Interviewer: How does a nanobody hold a surface where greasy side chains lie among charged ones, and a helix runs beside an exposed strand? That is the problem at this site on bacterial S-adenosylmethionine decarboxylase proenzyme.

The target sequence is MGSTETYGDHFLVDLHGCDASVIGSVEPTQEALLAAAKRCGSTIIKYFFHQFSPTGVSGVILIAESHFSVHTWPENNFVAVDIYTSGEVMKPDIAIAFLQDAFNAQRVEVFRVTRGQIEAGAVQDDE

The starting nanobody is QVQLQESGGGLVQPGGSLRLSCAASGTTLRSNFVGWYRQAPGKERELVASILVGDLISYAESVEGRFTISRDNVKNTLYLQMNSLKPEDTAMYYCRDFSYNSWGQGTQVTVSS

Predicted structure:
């Protein structure tokens, strides 16, 4: 199957059974997200991470191709990550694998959403 | 419970080929994030090839062009076709189902004359 021209893919990543002590604190969460972004081949422009009280983190990383974002629910051992790539150079599987290990996630679900479709007779496949 | 069983490893000469298989039970690999890792003596495990949902395939630079990952959804089996093998490909190879954080026991690949 050939690829359809798009403005990129959004990977919605749900990580379950995560280590609450890691995902509850901004420093290790930020470190993990930045490392994941670097490992998958993205170029980081800016980032911001916020520590919630009493626990929990939200963060965004602006990359040359688009972004990463994260929100954690330590009380439910859960992390939601988006990875938006326009990109041919980024390897989102590398980032997801890294985050799974960093957060010690026991289960990962990944959803792929294609952004923008160029309508010139192209057929969209679910493959 | 997810169980993964690798097979197909062995001794092969440089330039040779092997096909690794990873049979899965307790899960359906069709939509899972899955991949192959390897671990050479004294080295950390490294991700060699993976299939992300939507059939996005990725390879480590060291194997790109020589290895091919594939999945047979009828047999519920993940494969790694390894061509043009080199001594540095010698390692224990592991199948991983990231979706359930499950690992196989490994199959040894040894590339030597």

Designer: The structures and binding effects here are all computed, and none is an experimental finding. Numbering runs sequentially along each chain, without an antibody scheme. The binder's CDR2 loop covers the target's Phe11, Val110 and the start of the helix, around Asp93. CDR3 follows the helix's far end and the adjoining strand.

Interviewer: If the binder's CDR3 took phenylalanine 98 to aspartate and serine 99 to threonine, would it lose grip?

Designer: Yes, its predicted grip loosens sharply. Phe98 rests against the target's Ala97 and bonds through its backbone to Gln100, while Ser99 pairs backbones with the target's Val108. The variant has no reliable placement, and neither substitution can be blamed alone.

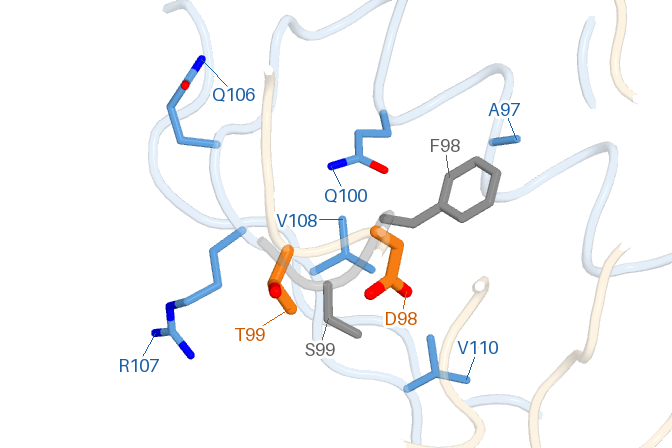
Phenylalanine 98 to aspartate and serine 99 to threonine, overlaid on the earlier pose near Ala97, Gln100 and Val108, with old side chains gray, new ones orange and target residues blue. Only one of the repeated predictions is pictured each time, with dashes for its possible hydrogen bonds; a bond that most other predictions lack is treated as absent in the text.

Interviewer: Is the binder improved by asparagine 101 to arginine, in CDR3?

Designer: It appears not; predicted binding worsens greatly. Asn101 hydrogen-bonds to the backbone of the target's Ala105 and touches Gln106. Arginine keeps Gln106 but bonds to Asn104 instead, perhaps being too long for the original fit.

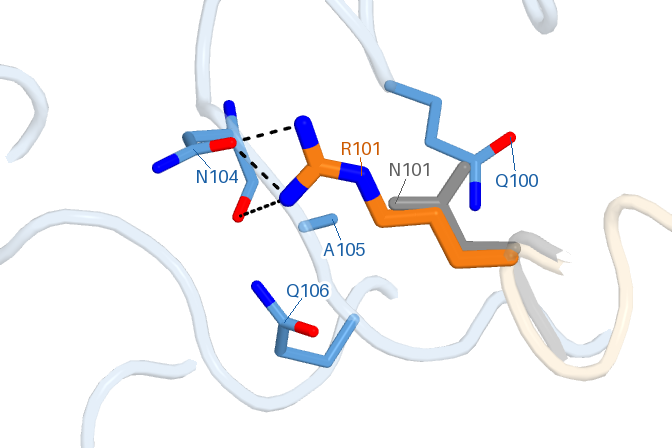
Asparagine 101 to arginine, with the target's Asn104, Ala105 and Gln106.

Interviewer: True or false: with leucine 52 to valine, in CDR2, the design no longer binds as well as the current lead.

Designer: True, it is predicted to bind less well. Leu52 nestles among the target's Phe11, Pro92, Asp93, Ile96 and Val110. Valine reaches only Asp93 and Val110, suggesting that this largely hydrophobic patch needs leucine's length.

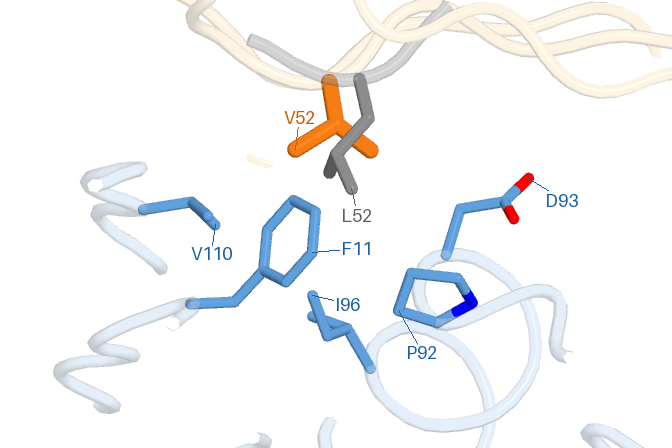
Leucine 52 to valine, amid the target's Phe11, Pro92, Asp93, Ile96 and Val110.

Interviewer: Is binding enhanced by glycine 54 to aspartate, also in CDR2?

Designer: Yes, enhanced in the model, and this becomes the current lead. Old and new residues alike only graze the target's Arg112, but the binder's Val53 gains contact with Phe11 and Arg112. The benefit may come from how the loop settles.

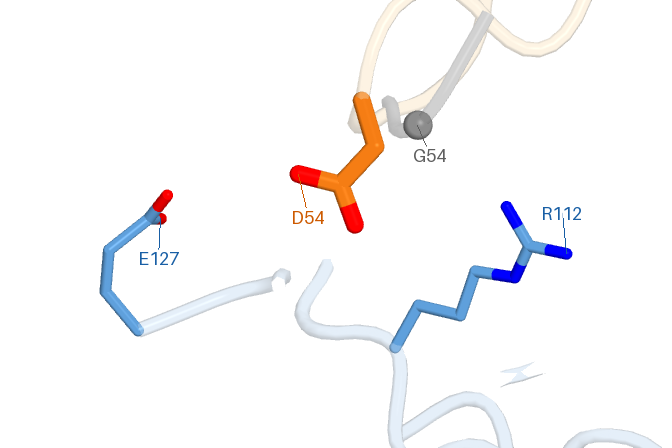
Glycine 54 to aspartate, with the target's Arg112 and Glu127.

Interviewer: Your verdict on leucine 52 to arginine: help, hindrance or neither?

Designer: A major predicted hindrance. Leucine's snug fit gives way to a complex that cannot be modelled with confidence. Burying a long, charged side chain among nonpolar ones is probably costly, even with the target's Asp93 nearby.

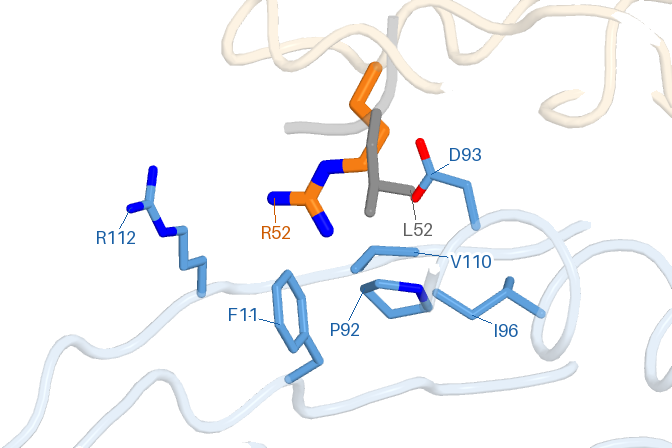
Leucine 52 to arginine, with the target's Phe11, Asp93, Ile96 and Val110.

Interviewer: Do serine 58 to aspartate, in CDR2, and phenylalanine 98 to tyrosine reduce affinity?

Designer: Yes, computed affinity falls steeply. Tyrosine keeps phenylalanine's contacts. Ser58 only brushes the target's Lys91 and Asp93 in the current lead; aspartate forms a salt bridge with Lys91 but brings its negative charge close to Asp93. Repulsion is plausible, though the pairing leaves the cause open.

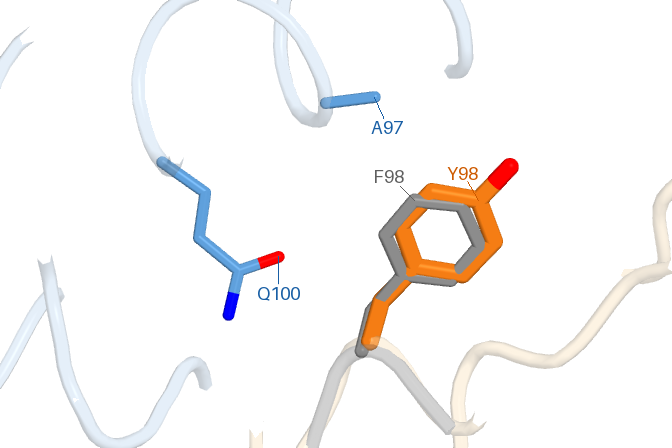
Phenylalanine 98 to tyrosine, beside the target's Ala97 and Gln100.

Interviewer: Would an asparagine 101 to leucine variant lose grip?

Designer: Yes, its modelled grip loosens greatly. Leucine still touches the target's Gln100 and Gln106, but its side chain cannot hydrogen-bond to the Ala105 backbone. Together with the arginine result, that suggests a compact polar residue suits this spot.

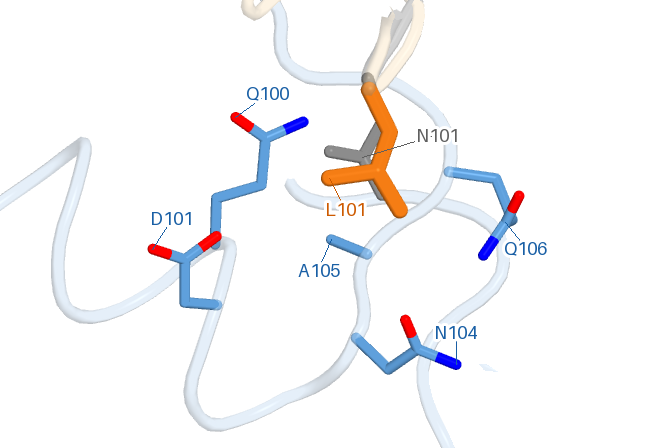
Asparagine 101 to leucine, with the target's Gln100, Ala105 and Gln106.

Interviewer: Is the binder improved by serine 50 to aspartate, in CDR2?

Designer: It appears not; predicted binding is far worse. Ser50 hydrogen-bonds to the target's Asp93, and the variant finds no dependable pose. Replacing a hydroxyl donor with a carboxylate probably sets negative charges against each other.

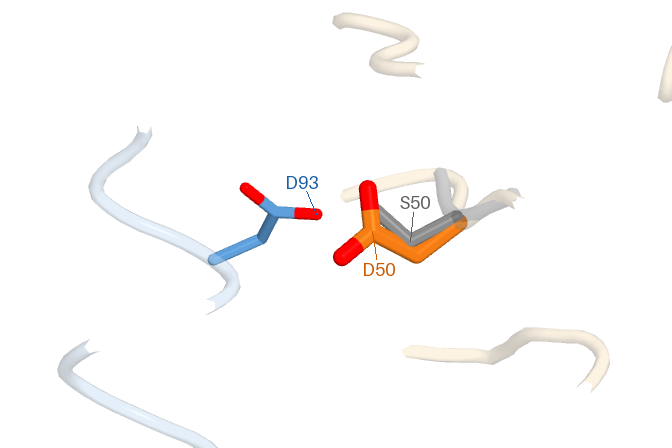
Serine 50 to aspartate, overlaid on the earlier pose beside the target's Asp93.

Interviewer: True or false: leucine 52 to histidine leaves binding weaker than the current lead's.

Designer: True, much weaker by prediction. Of leucine's partners, histidine keeps only Val110, and the binder's Val53 loses its contacts too. New salt bridges to the target's Arg112 and Lys91 do not compensate. A polar ring apparently fits this patch poorly.

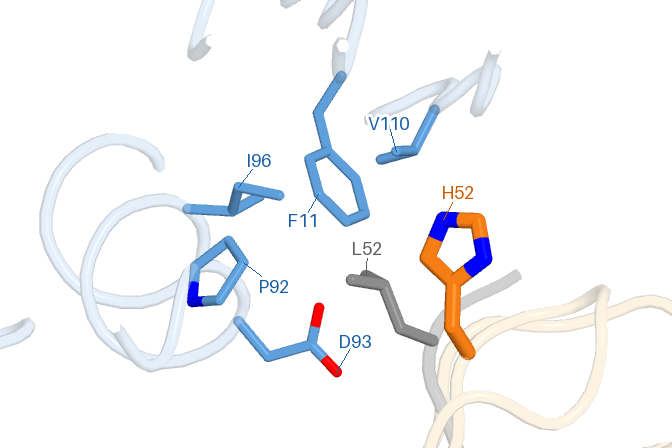
Leucine 52 to histidine, with the target's Phe11, Pro92, Ile96 and Val110.

Interviewer: Is binding enhanced by tyrosine 59 to phenylalanine, in CDR2?

Designer: No, it is essentially unaltered in the model, so the current lead stays. Either residue bonds to the target's Lys91 through its backbone, which presumably makes the hydroxyl dispensable.

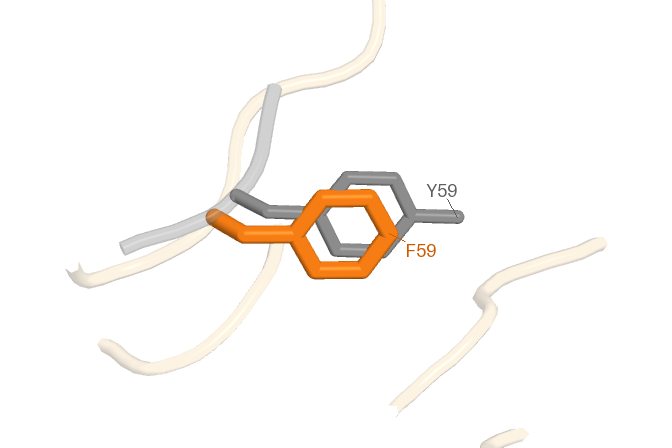
Tyrosine 59 to phenylalanine, with no target residue close enough to draw.

Interviewer: What is your verdict on serine 58 to alanine with phenylalanine 98 to asparagine?

Designer: A predicted help, and both carry forward. Ala58 settles against the target's Asp93, which serine only skimmed. Asn98 gives up Ala97, now touched by the binder's Phe33, but adds a side-chain hydrogen bond to Gln100 alongside the backbone one. The binder's Glu64 also pairs with Lys91. Neither substitution earns sole credit. Asn101 loses its bond to Ala105, so that bond may not fully explain the earlier losses there.

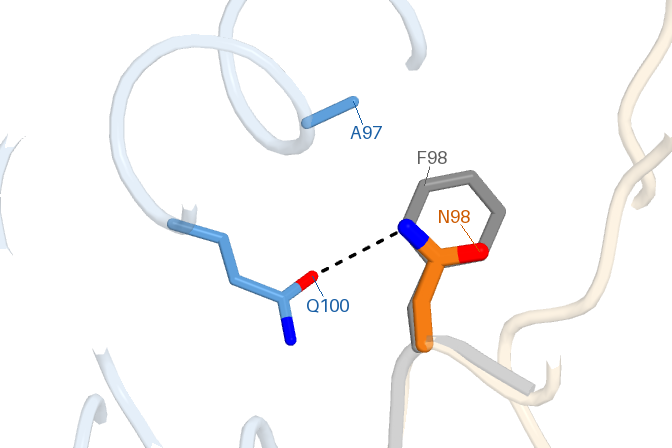
Phenylalanine 98 to asparagine, beside the target's Ala97 and Gln100.

Interviewer: Does isoleucine 51 to tyrosine, in CDR2, reduce affinity?

Designer: No, computed affinity increases, making this the current lead. Isoleucine hardly reaches the target's Asp93, and tyrosine has no lasting target contact. In the binder's framework, however, Glu44 gains a salt bridge to Arg39 and Leu47 meets Asp93. The effect seems indirect.

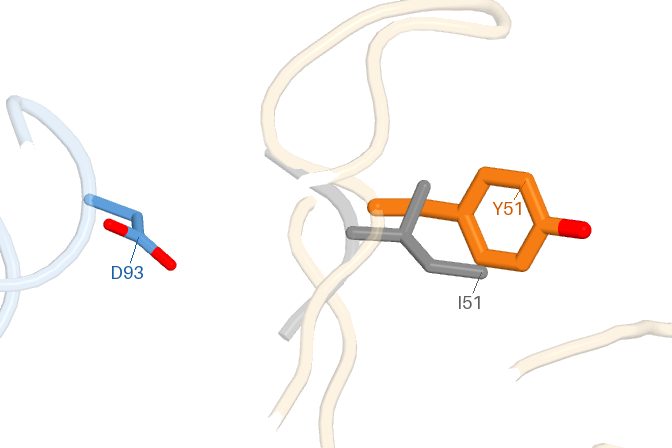
Isoleucine 51 to tyrosine, with the target's Asp93.

Interviewer: Would leucine 56 to phenylalanine, in CDR2, with arginine 96 to asparagine, in CDR3, cost grip?

Designer: Yes, the expected grip is far looser. Phe56 keeps leucine's contacts with the target's Phe11 and Arg112 and adds Pro92. Asn96, though, loses arginine's salt bridge to the target's Asp101. That loss is the likelier cause, but it is not isolated.

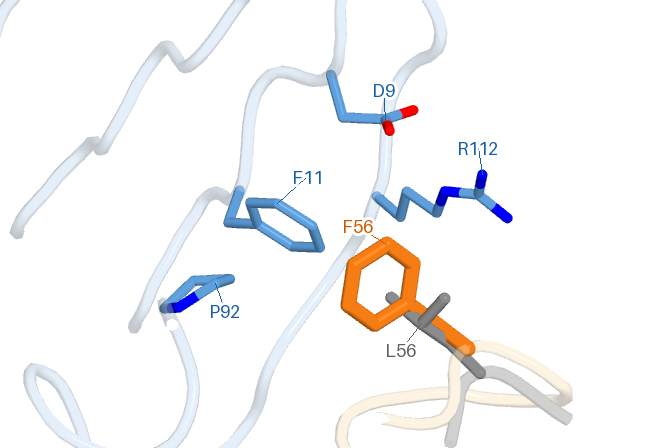
Leucine 56 to phenylalanine, with the target's Phe11, Pro92 and Arg112.

Interviewer: Is the binder improved by leucine 52 to serine with serine 99 to asparagine?

Designer: It appears not; modelled binding worsens greatly. Ser52 hydrogen-bonds to the target's Asp93 but abandons the hydrophobic patch. Asn99 keeps the backbone pairing with Val108 and adds a side-chain bond there, while the binder's Tyr100 loses Arg107. Given the other position 52 variants, I suspect the missing leucine.

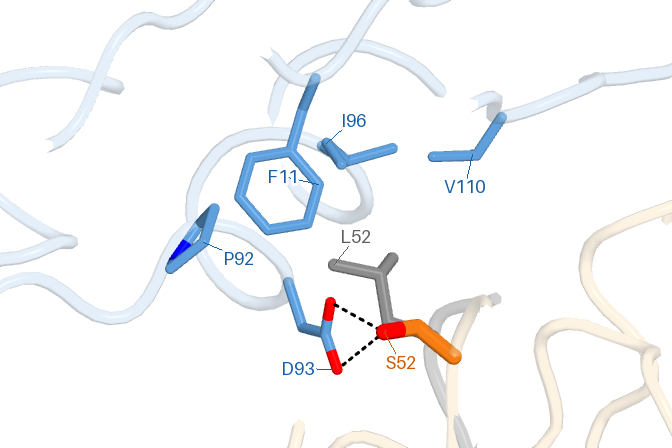
Leucine 52 to serine, with the target's Phe11, Asp93, Ile96 and Val110.

Interviewer: True or false: with tyrosine 100 to asparagine, in CDR3, the design binds less well.

Designer: False; it is predicted to bind about as well, and the current lead stands. Tyrosine lies against the target's Arg107, whereas asparagine merely grazes Gln106. The ring's contact seems to contribute little.

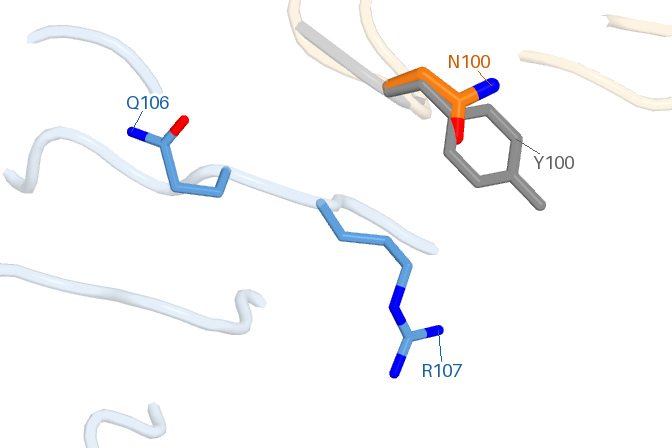
Tyrosine 100 to asparagine, with the target's Gln106 and Arg107.

Interviewer: Is binding enhanced by leucine 56 to asparagine?

Designer: No, the prediction has it diminished. Leucine leans on the target's Phe11 and Arg112; asparagine only skims Phe11 and Asp93, and the binder's Glu44 loses its bridge to Arg39. A polar amide probably covers the Phe11 ring less well.

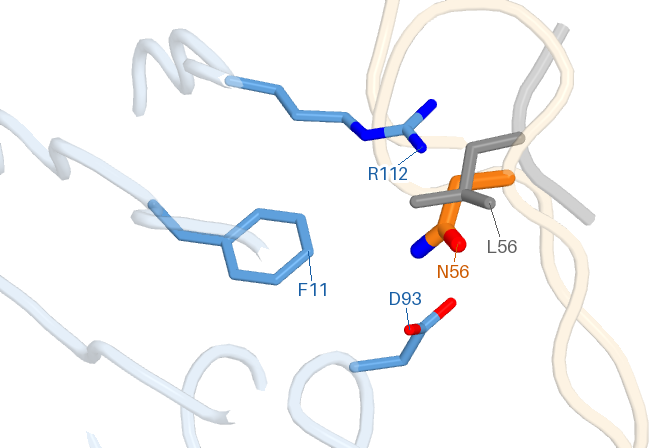
Leucine 56 to asparagine, with the target's Phe11, Asp93 and Arg112.

Interviewer: And your verdict on arginine 96 to leucine with tyrosine 100 to phenylalanine?

Designer: A large predicted hindrance. Phe100 keeps tyrosine's contact with the target's Arg107, but Leu96 loses the Asp101 salt bridge and has no stable partner. Since position 100 tolerates asparagine, and both designs lacking Arg96 fare badly, the arginine probably matters most.

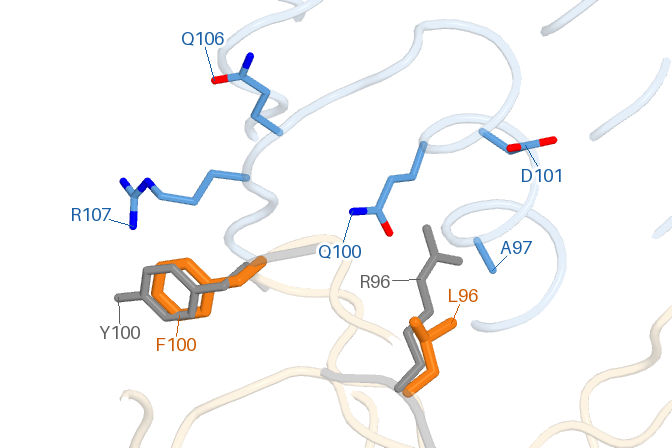
Arginine 96 to leucine and tyrosine 100 to phenylalanine, with the target's Asp101 and Arg107.

Interviewer: Which design is best overall?

Designer: The one combining glycine 54 to aspartate, serine 58 to alanine, phenylalanine 98 to asparagine and isoleucine 51 to tyrosine. Its predicted binding is far better than the starting design's, and its interface is confidently modelled.

Its sequence is QVQLQESGGGLVQPGGSLRLSCAASGTTLRSNFVGWYRQAPGKERELVASYLVDDLIAYAESVEGRFTISRDNVKNTLYLQMNSLKPEDTAMYYCRDNSYNSWGQGTQVTVSS

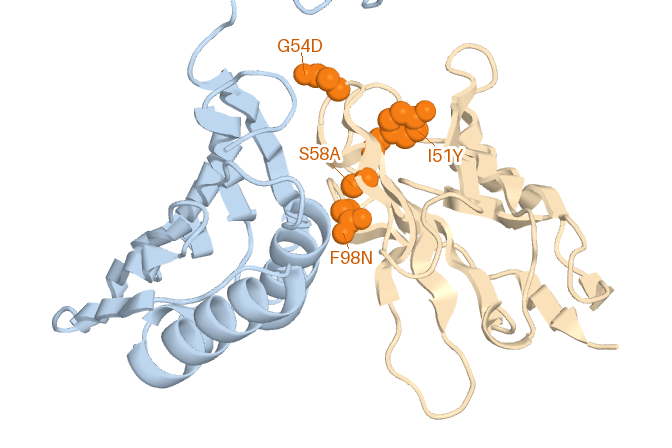
The whole final complex, with the target pale blue, the binder pale orange and side chains that differ from the start as orange spheres.

Interviewer: So what does this target want from a binder?

Designer: The predictions favor leucine at binder position 52, filling the patch around the target's Phe11, Pro92, Ile96 and Val110, with a hydrophobic neighbor at 56. They favor a small hydrogen-bond donor at 50 facing Asp93, arginine at 96 facing Asp101, and asparagine at 101. Alanine 58 and asparagine 98 do well together, while aspartate 54 and tyrosine 51 seem to help indirectly. Positions 59 and 99 bond through their backbones, and 100 looks tolerant. The things to avoid are shorter, polar or charged residues at 52, negative charge beside the target's Asp93, and giving up the salt bridge to Asp101.